# Reading the interface of a minibinder against a DUF1934 protein

Target, the DUF1934 domain-containing protein from Streptococcus halichoeri: MKLQLRNRIQIGQETEEIVEAYSCQLTQKGAYWYMTYKNAEDETVLIKCNASEMIMTRYTSPKTVMRFGKNQTWPYTIATPLGLQTFETVTHTYQWSAETKCLSICYDLKQAASDTLFASYHLQLLLVDD

Starting minibinder, 75 residues: MKKKKRAELQFFKTHIRQNVKIYKTEGKEAGKEFQKDGIKSAPREKQEFFFEAQLYFANPEQKEVIEIFYNIFIN

Modelled complex:
């Protein structure tokens, strides 16, 4: 299978779009779908999702975890040259279709300490058969 | 350095764009608070590296804004 990722990044009226495609292993266990792939940085990525939530784990050192669900706010900590930086993901909309294998997430990334908007995102994932 | 730095590049590009937007729409003090949150309590040498990386990735128009904050926090 192939995983197509489209991420639109919006700051004010300006947008930037990043499109990526990877070979992906897709499995289902109960109500959850699992997607595993190697990204452009050769990092293993695991995406776990159902009708209400998605968790993305990038196996970096230390590993990076993002979590999404309609109207949910979750901490998001990444390693930077300045040390660990903590942000919050604020999910506005979340839609997963197991029928079309399409995930759409609109969220904001906020700086945790000041609650200041860092950027707004529209993440779209599509799984396509060969 | 391999391909793993694309995430850092995207982070700096987004950070620069947001700082410039805040500066232009909300003013210098708002832009200062945005940068202050980004640098947190990191040691001065890491703060200097952080601002130097921003200047490296910025276009000329963005550099004019970033230099204001470089002078506030570093000089």
């Amino acid at each position: 299978m192939k995983l197509q990722l489209r991420n639109r990044i919006q700051i004010g009226q300006e947008t930037e779009e990043i499109v990526e495609a990877y070979s992906c292993q897709l499995t289902q266990k109960g109500a959850y779908w699992y997607m595993t792939y190697k990204n452009a940085e050769d990092e293993t990525v695991l995406i776990k999702c159902n009708a209400s939530e998605m968790i993305m784990t990038r196996y970096t050192s230390p590993k990076t975890v993002m979590r999404f669900g309609k109207n949910q706010t979750w901490p998001y900590t990444i390693a930077t040259p300045l040390g660990l930086q903590t942000f919050e993901t604020v999910t506005h909309t979340y839609q997963w279709s197991a029928e079309t294998k399409c995930l759409s997430i609109c969220y904001d990334l906020k700086q945790a300490a000041s609650d200041t908007l860092f950027a707004s995102y529209h993440l779209q994932l599509l799984l396509v058969d060969d | 350095m391999k391909k793993k730095k694309r995430a850092e590049l995207q982070f700096f590009k987004t950070h620069i764009r947001q700082n410039v937007k805040i500066y232009k729409t909300e003013g210098k003090e708002a832009g200062k608070e945005f940068q202050k949150d980004g640098i947190k309590s990191a040691p001065r040498e890491k703060q200097e590296f952080f601002f130097e990386a921003q200047l490296y990735f910025a276009n000329p128009e963005q550099k004019e804004v970033i230099e204001i904050f470089y002078n506030i926090f570093i000089n």

The site spans several target strands and their connecting loops. Binder helix 1 lies across the target's hydrophobic I9, I11, I18, F87 and F118, with the acidic E14, E16 and E41 alongside. Helix 2 meets the target around Q111 and F118, while helix 3 rests against the target loop carrying P81 and L82.

All structures and outcomes here are computed, so treat them as plausible predictions rather than measurements. Each candidate is compared with the parent, meaning the best design up to that point.

## Helix 2 and the aromatic patch

G38→M, in binder helix 2, ranks higher than the starting design and becomes the parent. Glycine offers only a backbone hydrogen bond to target Q85. Methionine keeps that bond, adds another from its backbone to target Q111, and lays its side chain against target F87, Q111 and F118, although binder F34 loses touch with Q111. A flexible, nonpolar side chain probably fills space that glycine leaves empty beside the aromatic rings. Methionine also favors a helix more than glycine does.

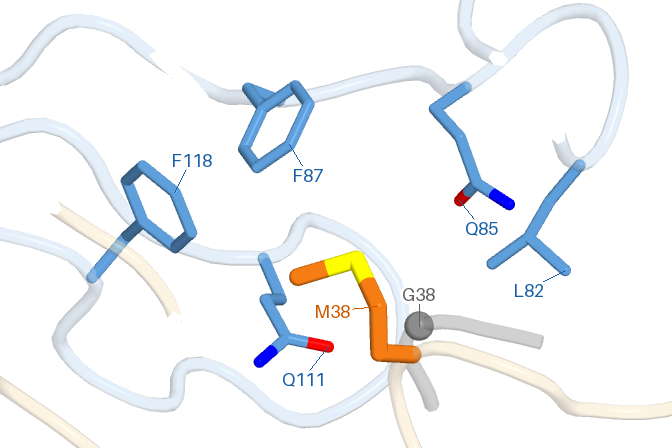
G38→M beside target L82, Q85, F87, Q111 and F118, with the old residue in gray, the new one in orange and target residues in blue. Each close-up shows one of several predicted models, with close polar atoms joined by dashes; some don't hold up in repeat predictions, and the text doesn't count them.

## Helix 3 at the P81–L82 loop

With K46→W in helix 3, the candidate ranks lower. The parent's lysine leans on target L82, whereas tryptophan only grazes P81 and L82. Lysine has a long hydrocarbon stem that can lie along a leucine while its charged tip stays in water, and a rigid indole may be unable to follow the same path.

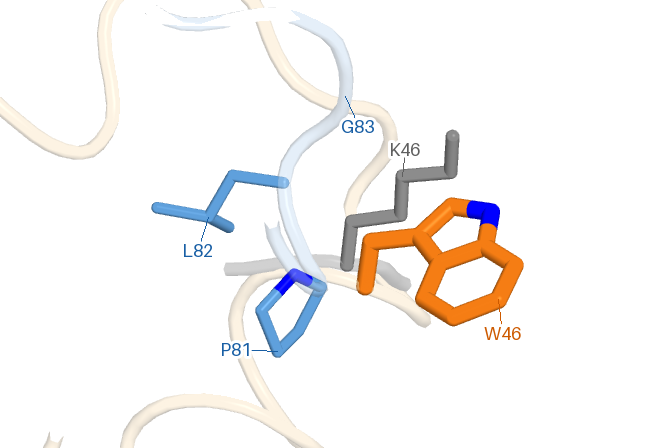
K46→W with target P81, L82 and G83.

K46→I ranks far lower than the parent. The complex no longer has a reliable predicted arrangement, so there is no telling what replaces the lysine's contact with target L82. Isoleucine branches right next to the backbone, which may suit this helical position poorly.

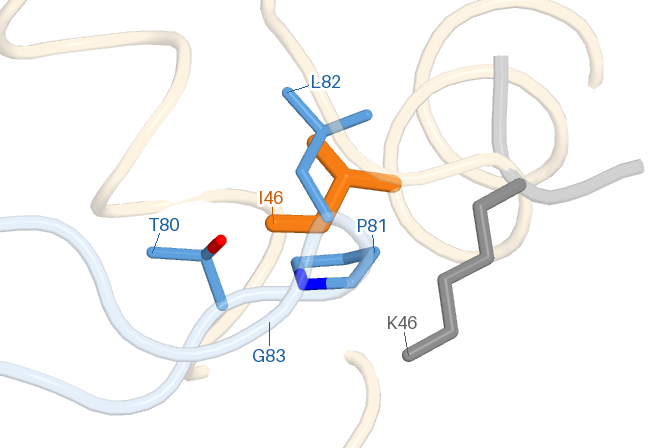
K46→I, superimposed on the parent's pose, with target T80, P81, L82 and G83.

K46→H comes out about level, and lysine stays. Histidine trades the packing against target L82 for a light brush with P81 and L82. Tryptophan does much the same, so the contacts don't explain why the two fare differently. Perhaps a smaller, more polar ring is easier to accommodate.

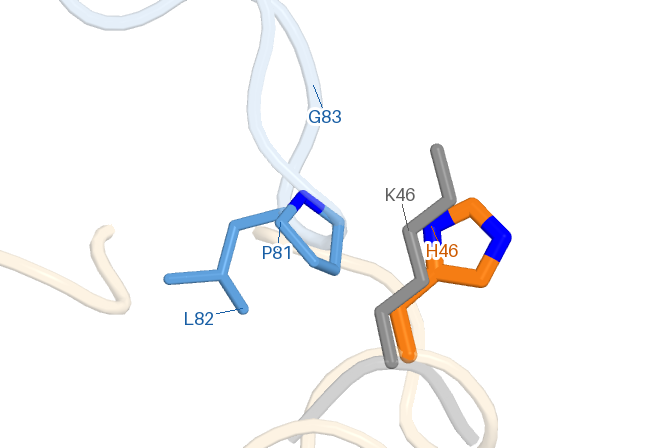
K46→H next to target P81, L82 and G83.

## Along helix 1 and across to helix 3

Q18→R, in helix 1, ranks lower. The binder's glutamine does two jobs, nestling against target I11 and F118 and hydrogen bonding to the backbone of L117. Arginine keeps the bond but shifts its packing onto L117, and binder K21 also comes away from target I11. The longer, charged side chain seems unable to make that bond while staying against the hydrophobic surface.

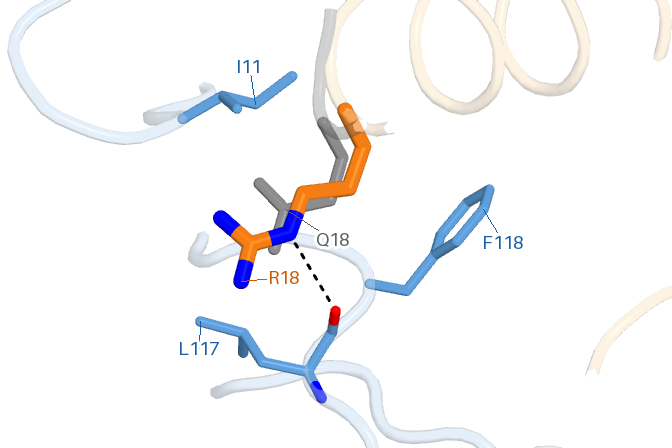
Q18→R among target I11, L117 and F118.

Near the start of helix 1, R6→L leaves the ranking essentially unchanged and is not kept. Although R6 forms a salt bridge with target E41 in the starting design, in this parent it only skims A40 and E41. Leucine settles against E41, presumably along the glutamate's carbon stem. A positive charge therefore looks dispensable here.

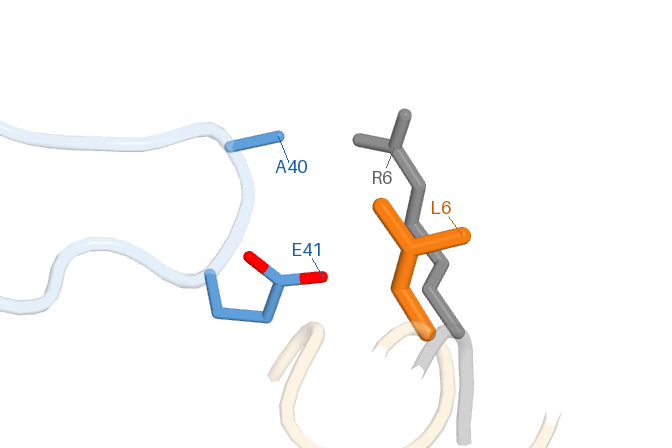
R6→L beside target A40 and E41.

Over in helix 3, F50→L ranks far lower. The parent's phenylalanine sits against target L82, and with leucine the binder cannot be placed with confidence. The edit preserves hydrophobicity, which suggests that the ring's reach or flat shape matters, either at the target loop or within the binder's own fold.

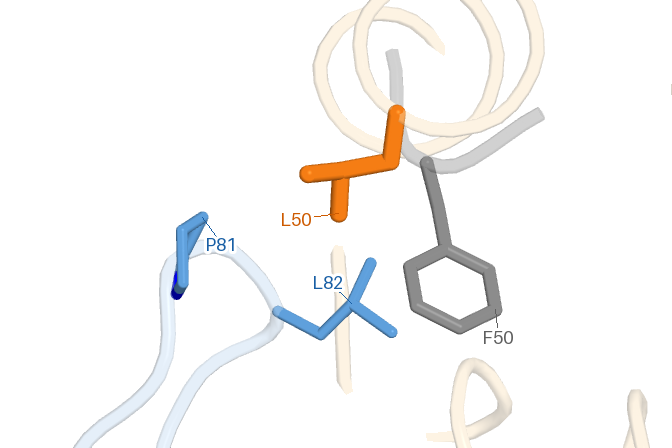
F50→L with target P81 and L82.

The candidate carrying R6→Y in helix 1 ranks far below the parent. Arginine's glancing contact with target A40 and E41 seems little to lose, yet the predicted binding mode becomes uncertain. Since leucine is tolerated, the bulky, rigid ring is a likelier cause than the missing charge, though there are no dependable contacts to confirm it.

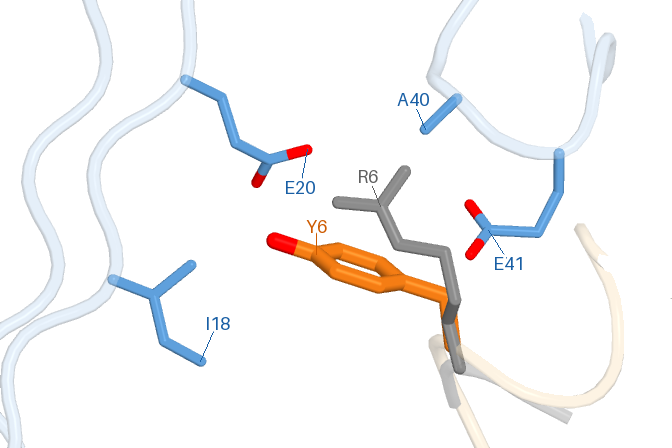
R6→Y with target I18, E20, A40 and E41.

F50→V, in helix 3, also ranks far lower. The ring that lies against target L82 is gone, and no trustworthy placement emerges. Valine is shorter than leucine and less comfortable in a helix, but the shared result points to what both lack, a large aromatic side chain.

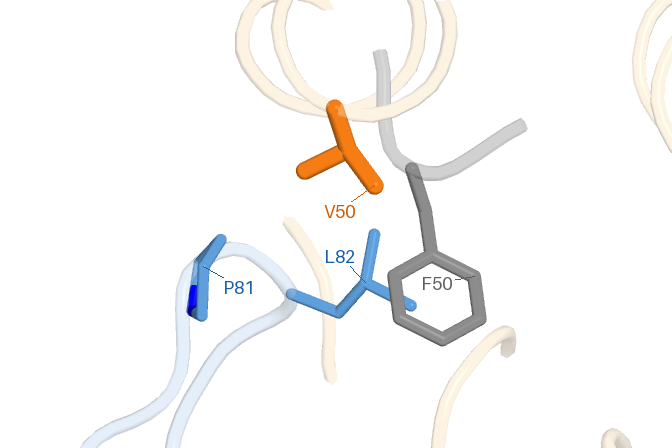
F50→V with target P81 and L82.

## Polar side chains on helices 1 and 2

Q10→K, in helix 1, ranks lower. Glutamine lies over target I9 and I18, while lysine leaves them and makes only faint contact with E41. A positive charge might look attractive among the target's glutamates, but no salt bridge appears to make up for the lost packing.

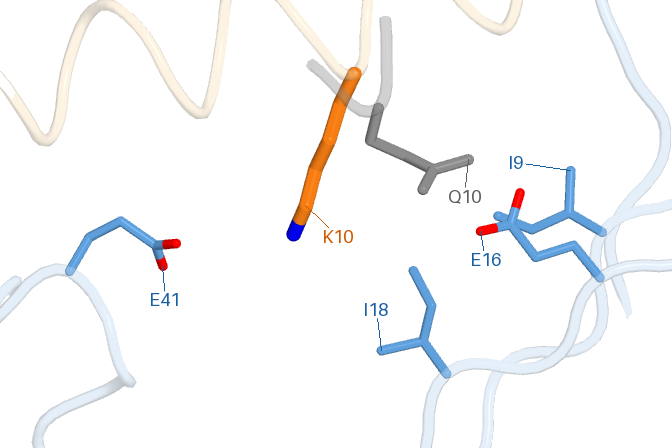
Q10→K with target I9, E16, I18 and E41.

D37→P, in helix 2, ranks about the same as the parent and is left behind. Aspartate hydrogen bonds to target S114 and T116, whereas proline merely brushes A113 and S114. Elsewhere, binder R6 gains packing against target E41, and binder S41 and the F34 backbone gain hydrogen bonds to target Q85 and Q111, respectively. In exchange, binder Q10 loses target I9, and M38 loses its bond to target Q85 and its contact with F87. These gains and losses may roughly cancel.

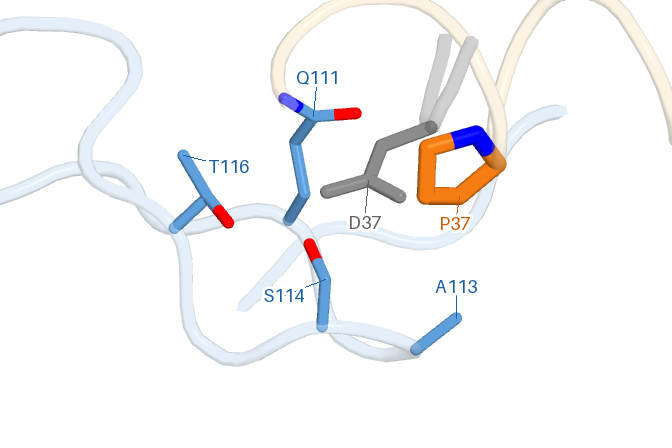
D37→P near target Q111, A113, S114 and T116.

## The N-terminal loop and helix 3

K4→L, in the binder's N-terminal loop, ranks far higher and joins M38 in the new parent. Neither lysine nor leucine makes a persistent target contact here. Further along, binder F11 picks up packing against target F87, while binder K13 loses its salt bridge to target E16. The contacts don't readily explain so large a gain. Removing a charge from a run of lysines might help the start of helix 1 settle, but that is conjecture.

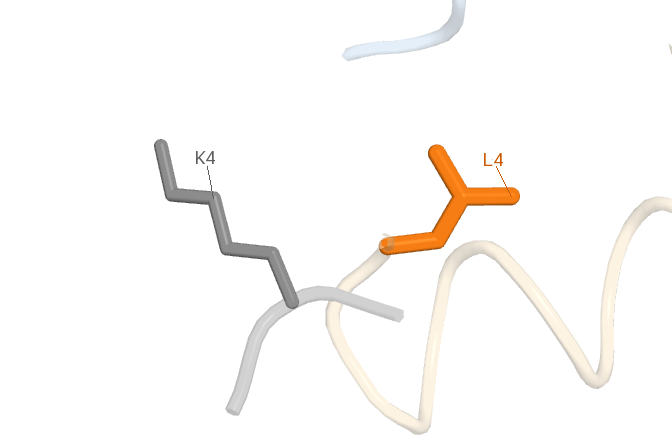
K4→L, with no target residue near enough to be drawn.

K46→R, in helix 3, makes no real difference to the ranking, so the parent keeps lysine. Arginine preserves the contact with target L82 and adds a hydrogen bond to the P81 backbone, and binder R6 gains contact with target E20. Its long stem and charged tip apparently stand in well for lysine's, but extra contacts need not mean a better design.

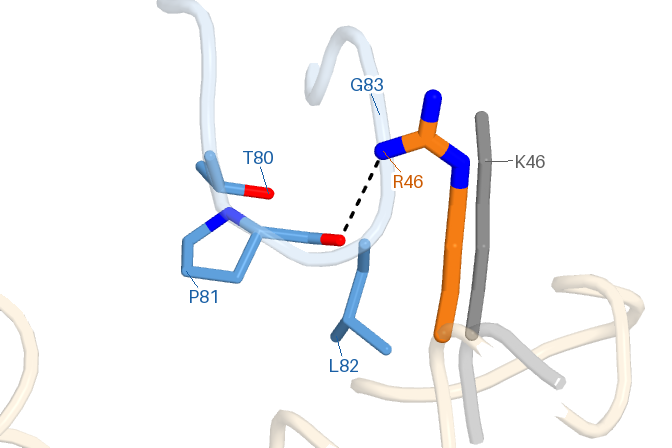
K46→R beside target T80, P81, L82 and G83.

One position along, Q47→L ranks lower. Both side chains are only just within reach of target L82, so leucine adds no useful packing, and binder I39 loses its own contact with L82. The edit may disturb how helices 2 and 3 fit around the target loop.

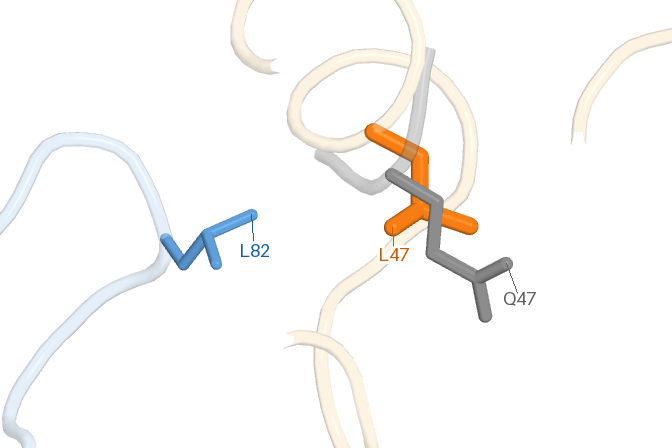
Q47→L near target L82.

## The target-facing length of helix 1

Q18→S ranks lower than the parent. Serine hydrogen bonds to the target backbone at F118 in place of L117, but gives up glutamine's packing against I11 and F118. As with arginine, a backbone bond without that packing appears insufficient.

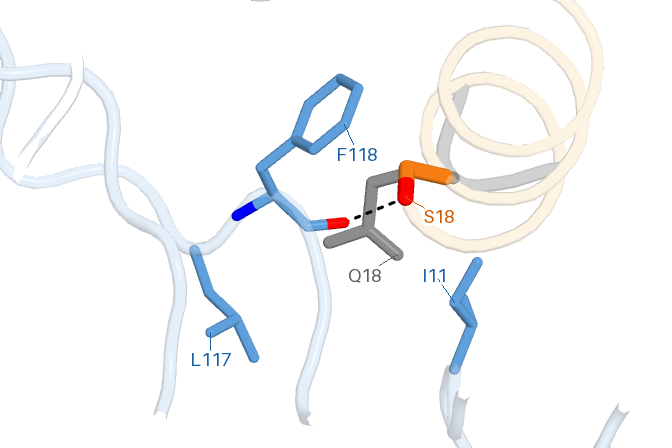
Q18→S with target I11, L117 and F118.

About a turn further along helix 1, K21→Y ranks higher and is carried forward with L4 and M38. In the parent, lysine contacts target I11. Tyrosine covers both I11 and G12, and binder K40 gains a hydrogen bond to target Q111. Glycine leaves the target backbone accessible, so a broad, flat ring plausibly suits this spot better than a slender, mobile lysine.

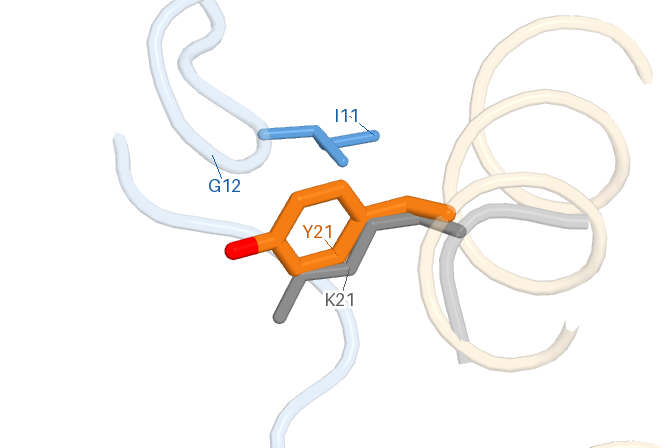
K21→Y beside target I11 and G12.

F12→V, in the middle of helix 1, ranks higher too and is added to the parent. Both residues touch target P81, but with valine, binder L4 also reaches P81 and binder E8 lies against target T80 and P81. The smaller side chain may let this part of the binder approach the loop more closely. That apparently outweighs the hydrogen bonds lost from binder D37, M38 and K40 to target S114, Q85 and Q111, respectively.

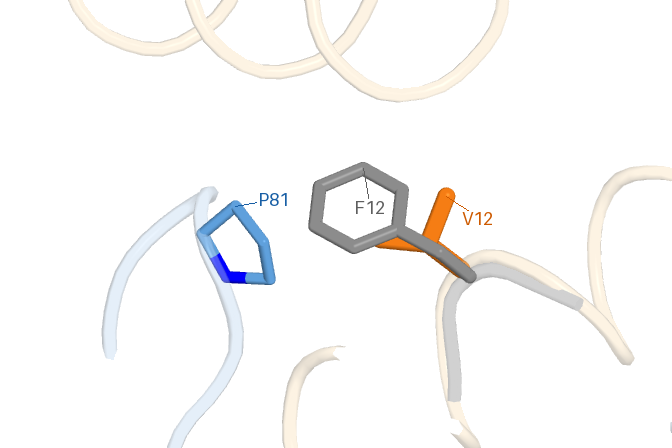
F12→V next to target P81.

Q10→N ranks on a par with the parent, which retains glutamine. In this parent, glutamine contacts target I9 and I18 and hydrogen bonds to E16, while the shorter asparagine keeps only I18. Taken with the lysine result, this suggests that a neutral amide resting on target I18 is enough.

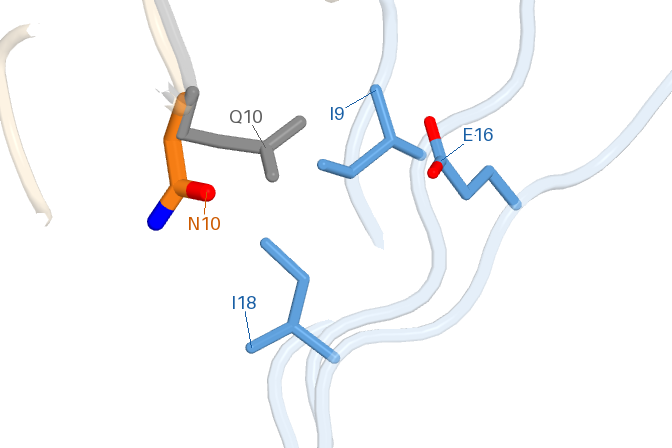
Q10→N with target I9, E16 and I18.

With Q18→V, the design ranks lower. Valine retains the packing against target I11 and F118, but its side chain cannot hydrogen bond to the L117 backbone. Binder R17 also loses its bond to the backbone of target E14, and binder F34 parts from target T116. Arginine and serine keep a bond without the original packing, and valine does the reverse, so glutamine's advantage is probably that it supplies both.

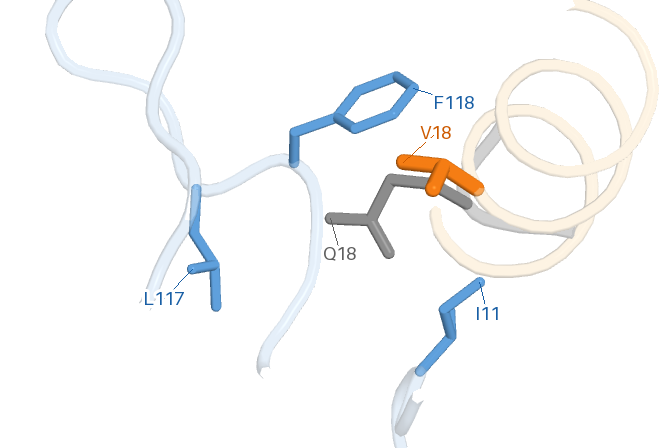
Q18→V among target I11, L117 and F118.

## The interface as a whole

The best design is K4→L + F12→V + K21→Y + G38→M. It ranks far higher than the start, and its interface is predicted with confidence.

Its sequence is: MKKLKRAELQFVKTHIRQNVYIYKTEGKEAGKEFQKDMIKSAPREKQEFFFEAQLYFANPEQKEVIEIFYNIFIN

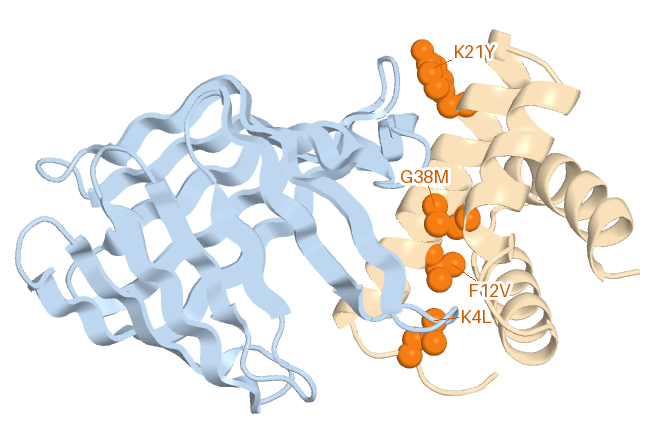
The whole final complex, with the target in pale blue, the binder in pale orange and the side chains of K4→L + F12→V + K21→Y + G38→M as orange spheres.

The predictions favor a binder that covers the target's F87 and F118 patch, here with F11, T14, H15, F34 and a flexible hydrophobic residue such as methionine at 38. Toward target I11 and G12, they prefer glutamine at binder position 18, for packing combined with a hydrogen bond to the target backbone, and tyrosine at 21. Binder R17 pairs with target E16, and either neutral amide serves at position 10.

Around target P81 and L82, the favored binder has phenylalanine at 50, a compact valine at 12, and lysine, arginine or histidine at 46. Leucine is strongly preferred over lysine at 4, though its benefit appears before it touches the target.

For predicted binding, the things to avoid are smaller aliphatic residues at binder position 50, isoleucine or tryptophan at 46, tyrosine at 6, lysine at 10, leucine at 47, and replacements at 18 that do only half of glutamine's job. Added hydrophobicity is no general remedy on this target, where the shape of each side chain seems to count as much as its chemistry.